# A nanobody against CcmA, one design at a time

The surface this nanobody covers is a set of strands and their bordering loops, where hydrophobic side chains lie among small polar and charged ones. It belongs to CcmA, a Bacillales protein involved in determining cell shape. All structures and binding effects described here are predicted by computation, and none is measured.

Target sequence: MFKETKRLNLTDTLIGQGTHVEGKMICEAGLRIEGEYRGDIECSGDVIIGECGIARSNIIARDVTIAGKVFGDVSTKGRLTITATGQLHGNIYAQSFVMQDGGIFTGACKMDRSQEQPHSRSLLDAEPHQPQQSAKEKRQAQAG

Starting nanobody: EVQLVESGGGLVQAGGSLRLSCVASGIDDDIDITAWYRQPPGNERDWVATILNGLASYADSVKGRFTVSRDNAKNTLYLQMNSLEPEDTATYYCWDLFEDIWGQGTLVTVSS

Structure prediction before any mutation:
């Protein structure tokens, strides 16, 4: 048994309903927000914005599920899901995006396969082109 | 057995520029080199910039002066540092947020 990831033994973070937090968050495990959060979030694991949660945040995470409200841009290594109650107001940078019937999304979806530059250089605009994205590869294509 | 290797550090005068690079030495398509941190002498490691899928963010102290970018085909992370100040003197590290892998660091010294 070698080396299971350290994250299997980490405690997830819960921001409970009625809690207000401001600041940059870096999490190594999962994160669930049921309260109000303002500030950028970088999470090695999955982020869930619960139905009562409000995040005024740019979010970088493995998978993100939005059942509450997010104001900001979201970039995922894996999948972004907006559930039937979820709202995202901002841009999506993901290799997989699912929106359930009833979800609300306002912004651009940029599913590029090979991004070489920071966001949206070519137009200086709100109108992103859909550049190609590399695979989200969890696929163990052996590289070697 | 993947290692991250930074390069491009050195001595530079205040107001100057440097470009750092970070590459992975192994082959693994799950490696996403996502962030730069820096450790000033005698201080803790501080976040500098992060990028994933083209979404970039920056510490307030470097906004407007530093630009993070990434060549996904080569899995190489870059940090362009302009208008350098002596307070930017630090060892700069790259990091894969998802696999928790750090590089060895490259020293940047900004003289006044």
């Amino acid at each position: 048994m070698f080396k299971e990831t350290k994250r299997l033994n980490l405690t997830d973070t819960l921001i409970g309903q009625g809690t207000h937090v401001e600041g940059k968050m870096i999490c190594e495990a999962g994160l669930r927000i049921e309260g109000e959060y303002r500030g950028d979030i970088e999470c090695s694991g999955d982020v869930i914005i619960g139905e009562c949660g409000i995040a005024r945040s740019n979010i970088i995470a493995r998978d993100v599920t939005i059942a509450g409200k997010v104001f900001g841009d979201v970039s995922t290594k894996g999948r972004l899901t907006i559930t039937a109650t979820g709202q995202l107001h901002g841009n999506i940078y993901a290799q997989s995006f699912v929106m359930q019937d009833g979800g609300i999304f306002t912004g651009a979806c940029k599913m590029d396969r090979s991004q070489e530059q920071p966001h949206s250089r070519s137009l200086l605009d709100a109108e992103p082109h859909q550049p190609q994205q590399s695979a989200k590869e969890k696929r163990q294509a052996q590289a070697g | 057995e993947v290692q991250l290797v930074e390069s491009g550090g050195g001595l530079v005068q205040a107001g100057g520029s440097l470009r750092l690079s970070c590459v992975a030495s192994g082959i693994d398509d799950d490696i996403d080199i996502t962030a730069w941190y820096r450790q000033p002498p005698g201080n803790e490691r501080d976040w500098v910039a992060t990028i994933l899928n083209g979404l970039a963010s920056y510490a307030d102290s470097v906004k407007g002066r530093f630009t993070v970018s990434r060549d996904n085909a080569k899995n190489t992370l870059y940090l362009q540092m302009n208008s350098l100040e002596p307070e930017d003197t630090a060892t700069y590290y790259c990091w894969d947020l998802f696999e928790d892998i750090w590089g060895q660091g490259t020293l940047v010294t900004v003289s006044s």

Residues are numbered sequentially along each chain, without an antibody numbering scheme. Each design modifies the best one so far, the incumbent, and is compared with it.

## 1. Leu97→Tyr

The binder's Leu97, in CDR3, rests against target Ser44 and forms a backbone hydrogen bond with it. If Leu97→Tyr is made, binding is likely to be much poorer. No reliable binding mode emerges, perhaps because the ring is too bulky here.

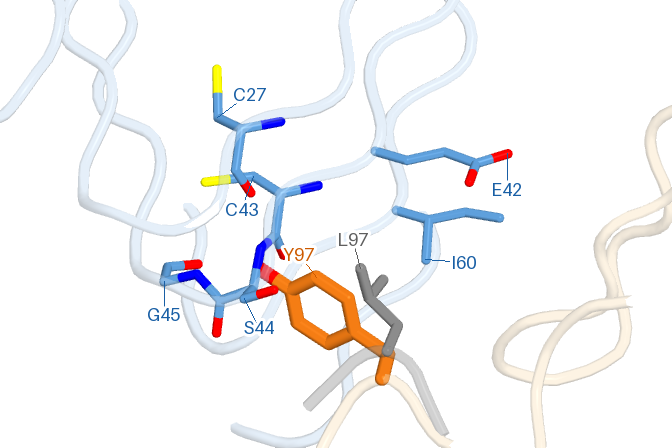
Leu97→Tyr overlaid on the earlier pose near target Glu42, Cys43 and Ser44, with the old side chain gray, the new one orange and target residues blue. The close-ups each come from a single predicted structure, whose polar contacts are dashed; some don't hold up in repeat predictions, and the text doesn't count them.

## 2. Leu97→Phe

The same leucine beside target Ser44 now becomes a ring without a hydroxyl. This replacement is predicted to make the nanobody bind far worse. Its placement is again uncertain, which points to ring size or shape as the shared difficulty.

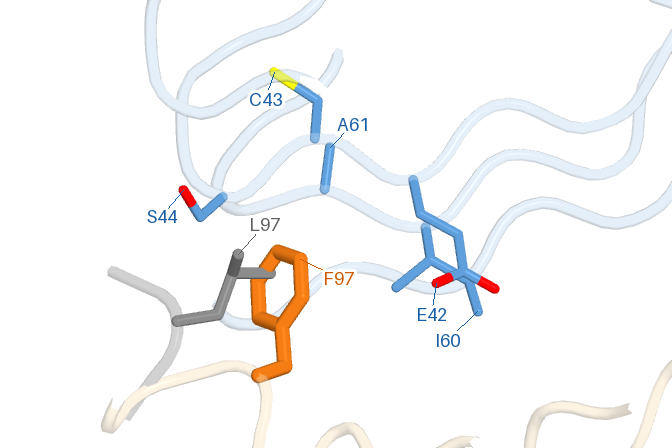
Leu97→Phe with target Glu42, Cys43, Ser44 and Ile60.

## 3. Phe98→Leu

Phe98, also in CDR3, lies against target Ser44, Ala61, Arg62 and Lys77, with a backbone hydrogen bond to Arg62. With Phe98→Leu, the modelled association deteriorates sharply. The complex has no dependable structure. Leucine is hydrophobic too, but probably cannot reproduce the ring's broad, flat fit.

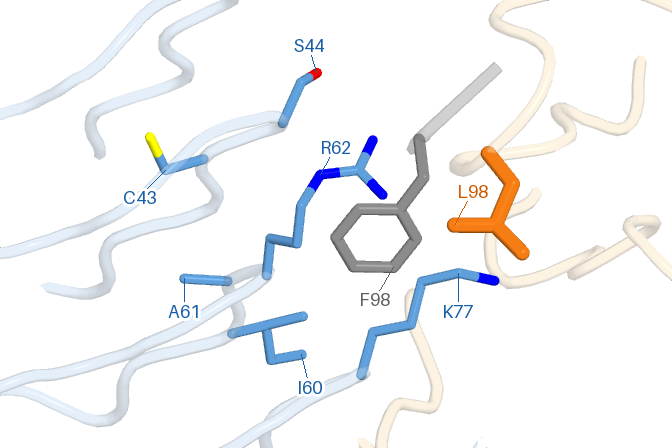
Phe98→Leu overlaid on the earlier pose, among target Ser44, Ala61, Arg62 and Lys77.

## 4. Asp32→Arg

Asp32 in CDR1 forms a salt bridge with target Lys77. Where Asp32→Arg is made, predicted affinity falls steeply. No convincing arrangement is found, plausibly because charge reversal turns attraction to the lysine into repulsion.

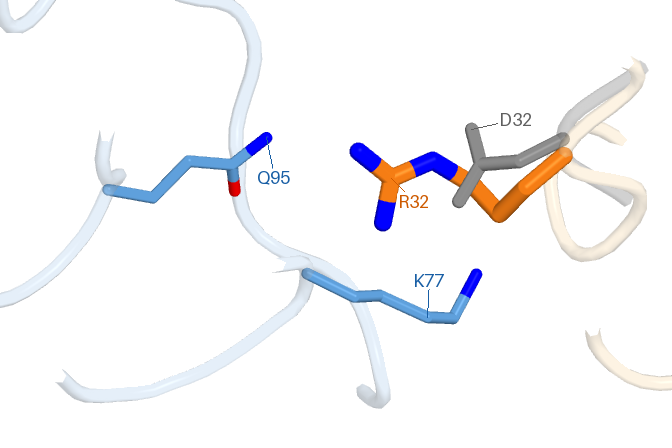
Asp32→Arg overlaid on the earlier pose, near target Lys77 and Gln95.

## 5. Asp29→His

Asp29 in CDR1 makes no consistent contact with the target. Versus the incumbent, the Asp29→His variant is probably about as good a binder. Histidine also stays clear. The binder shifts, with its Leu55 reaching target Val74 and its Leu97 losing the hydrogen bond to Ser44. The starting design remains the incumbent.

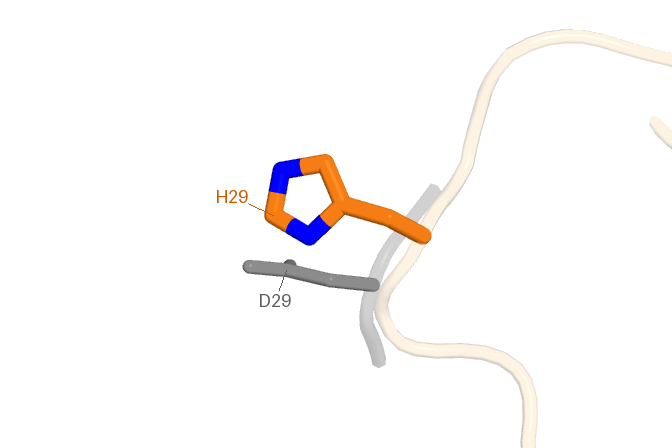
Asp29→His, with the old binder overlaid on the new pose and no target residue near enough to draw.

## 6. Leu52→Trp/Leu55→Ile

In CDR2, Leu52 contacts target Ile60, Ser75, Thr76 and Lys77, and its backbone hydrogen-bonds to Ser75. Leu55 lies on target Asp73, Ser75 and Tyr93. Predicted affinity for this pair of replacements is greatly diminished, and no trustworthy pose results. Tryptophan may crowd the site, or isoleucine's branching may fit badly; the two cannot be separated.

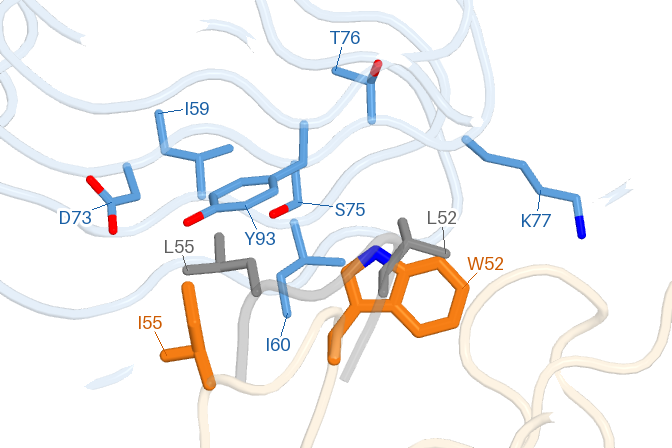
Leu52→Trp/Leu55→Ile with target Ile60, Asp73, Ser75, Thr76 and Tyr93.

## 7. Asn53→Tyr/Phe98→Gln

Asn53 in CDR2 hydrogen-bonds to target Ser75 and the backbones of Thr76 and Tyr93, and leans on Tyr93. Phe98 occupies its site by Ala61 and Arg62. If both are replaced, binding is likely to be far poorer. The binder cannot be placed with confidence. Losing either the amide's hydrogen bonds or the ring's packing could be responsible.

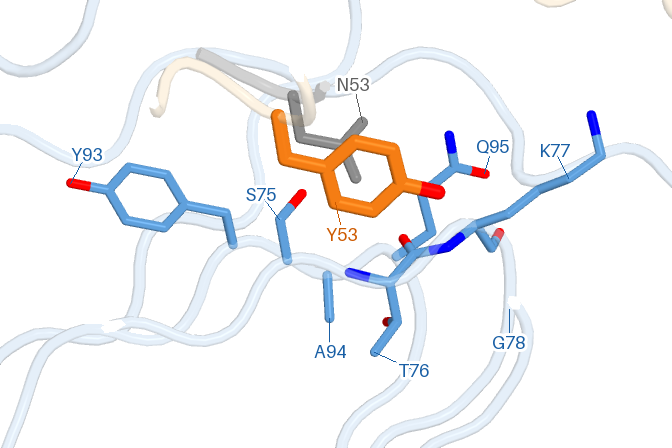
Asn53→Tyr overlaid on the earlier pose, near target Ser75, Thr76 and Tyr93.

## 8. Gly54→Pro/Ser57→Leu

In CDR2, Gly54 only grazes target Tyr93, and Ser57 scarcely reaches Asp40 and Glu42. Together the replacements are predicted to make the nanobody bind better. Pro54 presses against Tyr93, while Leu57 covers target Asp40, Asn58 and Ile60. The binder shifts, bringing Leu97 onto Glu42 and costing Asn53 its hydrogen bonds. The added packing apparently outweighs that loss, though neither replacement can take the credit alone. This design becomes the incumbent.

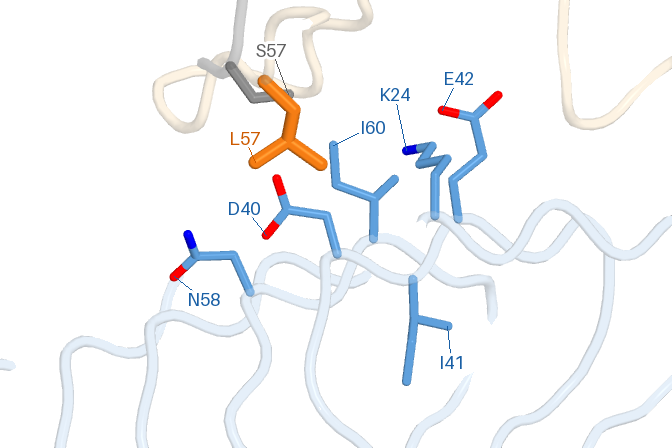
Ser57→Leu with target Asp40, Glu42, Asn58 and Ile60.

## 9. Asp100→Ser

Asp100 in CDR3 forms a salt bridge with target Arg7 but also sits near the negatively charged Glu28. With Asp100→Ser, the modelled association improves. Serine merely brushes Glu28 and Ser44, so relief of repulsion seems to be worth more than the salt bridge. Ser100 is carried forward.

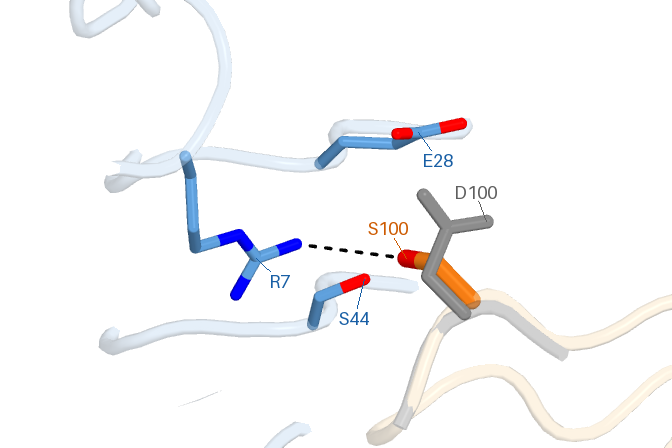
Asp100→Ser with target Arg7, Glu28 and Ser44.

## 10. Asn53→Gly/Phe98→Gly

In the incumbent, Asn53 only skims target Ser75 and Tyr93, while Phe98 retains all its contacts. Where both become glycine, predicted affinity drops heavily. Gly53 hardly meets Tyr93, and Gly98 has no lasting contact. The displaced binder gains Thr50 packing on target Ile60, but loses Leu55's contact with Tyr93 and Leu97's hydrogen bond. The missing ring is the likelier cause, given design 3, although both glycines may loosen their loops.

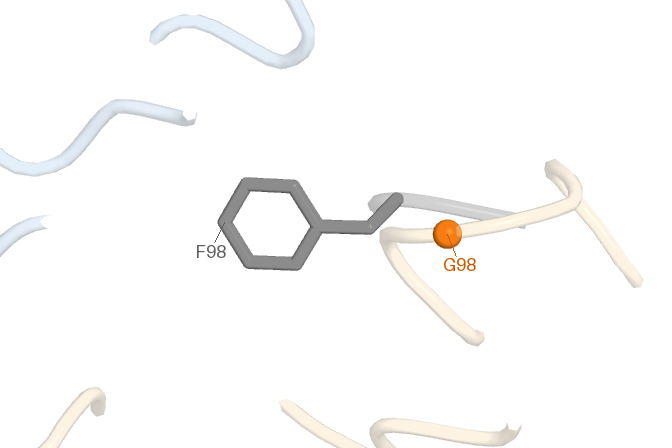
Phe98→Gly, with the old binder overlaid on the new pose and no target residue near enough to draw.

## 11. Phe98→Leu

This replacement returns in a binder carrying Pro54, Leu57 and Ser100, where Phe98 still contacts target Ser44, Ala61, Arg62 and Lys77. The variant is probably a much weaker binder than the incumbent. Once more no reliable pose appears, suggesting that gains elsewhere cannot compensate for the ring.

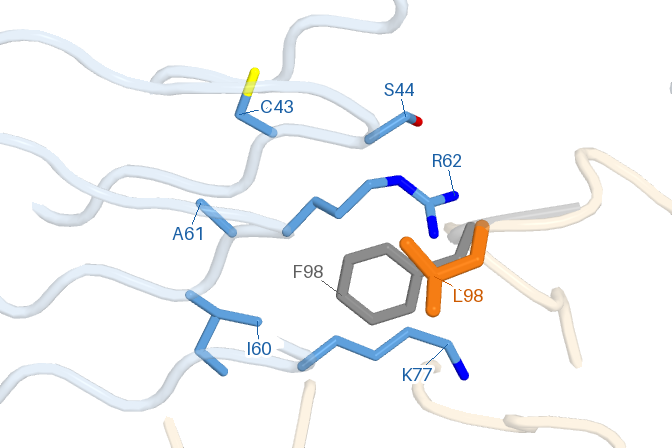
Phe98→Leu overlaid on the earlier pose, with target Ser44, Ala61, Arg62 and Lys77.

## 12. Leu55→Tyr

The binder's Leu55 now lies across target Ile60, Asp73, Val74, Ser75 and Tyr93. With tyrosine there, computed affinity is severely diminished. The binding mode becomes uncertain, possibly because a site that suits leucine's shape cannot accommodate a long, rigid ring.

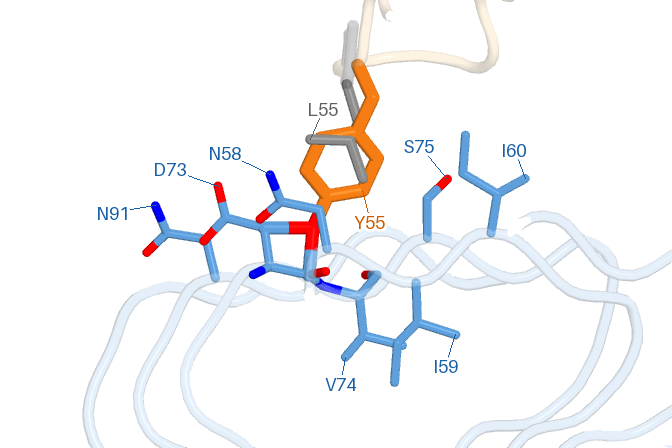
Leu55→Tyr with target Ile60, Asp73, Val74 and Ser75.

## 13. Asp30→Tyr/Ile51→Leu

Asp30 in CDR1 makes only slight contact with target Lys77, as does Ile51 in CDR2 with Ile60. If both replacements are made, binding is likely to be much poorer. Tyr30 still just grazes Lys77, Leu51 makes no regular contact, and a shift breaks Leu97's hydrogen bond to Ser44. These contacts do not explain so large an effect, since design 5 loses the same bond without evident cost.

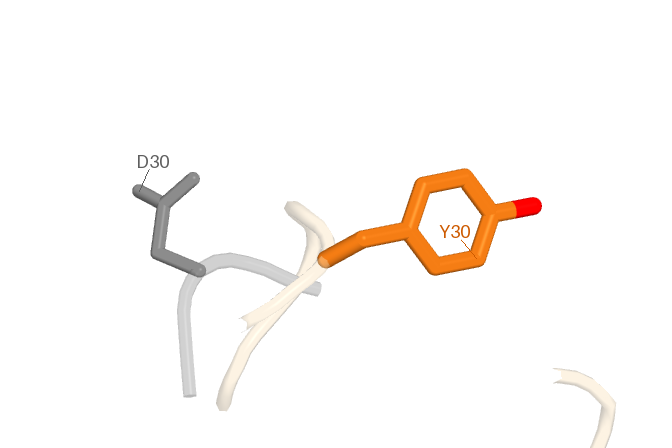
Asp30→Tyr, with no target residue near enough to draw.

## 14. Pro54→Gly

The binder's Pro54 rests on target Tyr93. Restoring the original glycine is predicted to make the nanobody bind better. Gly54 scarcely touches Tyr93, but as the binder resettles, Asn53 packs there and Thr50 reaches target Ile60, while Leu55 leaves Ile60. Glycine's flexibility may let CDR2 seat more comfortably. The result also suggests that Leu57 supplied the gain in design 8. This design becomes the incumbent.

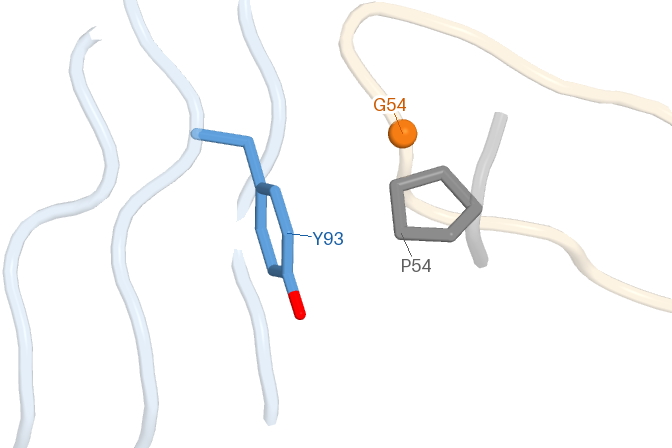
Pro54→Gly beside target Tyr93.

## 15. Leu97→Val

The binder's Leu97 now packs against target Cys43 and Ser44 and keeps its backbone hydrogen bond to Ser44. With Leu97→Val, the modelled association deteriorates. Valine preserves the bond and the Ser44 contact, but the pose moves and it meets Glu42 in place of Cys43. Taken with designs 1 and 2, this suggests that valine is too short and rings are too large.

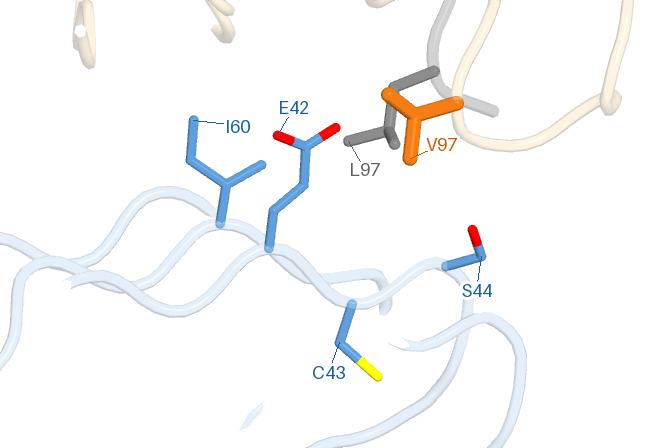
Leu97→Val with target Glu42, Cys43, Ser44 and Ile60.

## 16. Phe98→Tyr

This replacement adds a hydroxyl to the ring lying against target Ser44, Ala61, Arg62 and Lys77. Where it is made, predicted affinity falls sharply. Tyr98 packs on the same residues, but hydrogen-bonds to the backbone of Ala61, and the bond to Arg62 is gone. The binder shifts, and its Asp30 loses a backbone hydrogen bond to Lys77. The site seems to fit phenylalanine so closely that even a hydroxyl disturbs the arrangement.

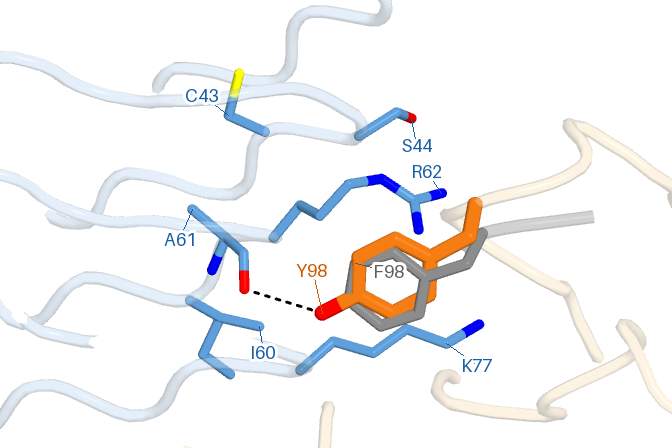
Phe98→Tyr with target Ser44, Ala61, Arg62 and Lys77.

## What CcmA wants from a binder

The best design overall is design 14, which differs from the start by Ser57→Leu/Asp100→Ser. It is predicted to bind far better than the start, with a confidently modelled interface.

Final nanobody: EVQLVESGGGLVQAGGSLRLSCVASGIDDDIDITAWYRQPPGNERDWVATILNGLALYADSVKGRFTVSRDNAKNTLYLQMNSLEPEDTATYYCWDLFESIWGQGTLVTVSS

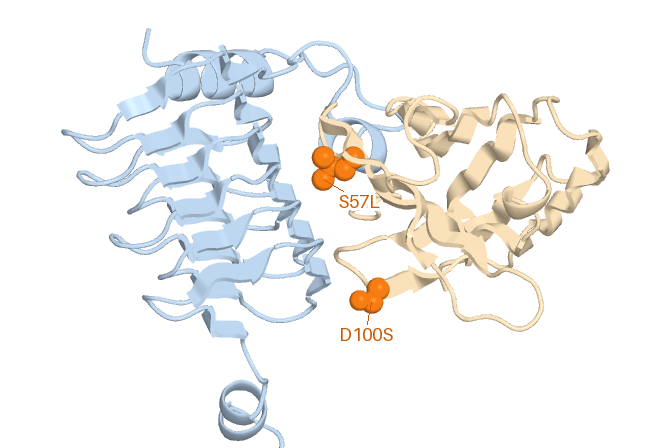
The final complex, with the target pale blue, the binder pale orange and side chains that differ from the start as orange spheres.

In CDR3, the predictions favor phenylalanine at 98, against target Ala61 and Arg62, and leucine at 97, against Cys43 and Ser44. At 100 they prefer small, neutral serine to an acid near target Glu28. In CDR1, they favor keeping Asp32 paired with target Lys77.

In CDR2, they favor leucines at 52, 55 and 57, spread over the strand surface around target Ile60 and Ser75, with flexible glycine at 54. The binder's Asn53 hydrogen-bonds to target Ser75 and Thr76, and its Thr50 and framework Trp47 to Glu42, though none of these three is tested alone.

The changes to avoid, according to the predictions, are rings at 55 or 97, valine at 97, proline at 54, a positive charge at 32, and even conservative replacements of Phe98.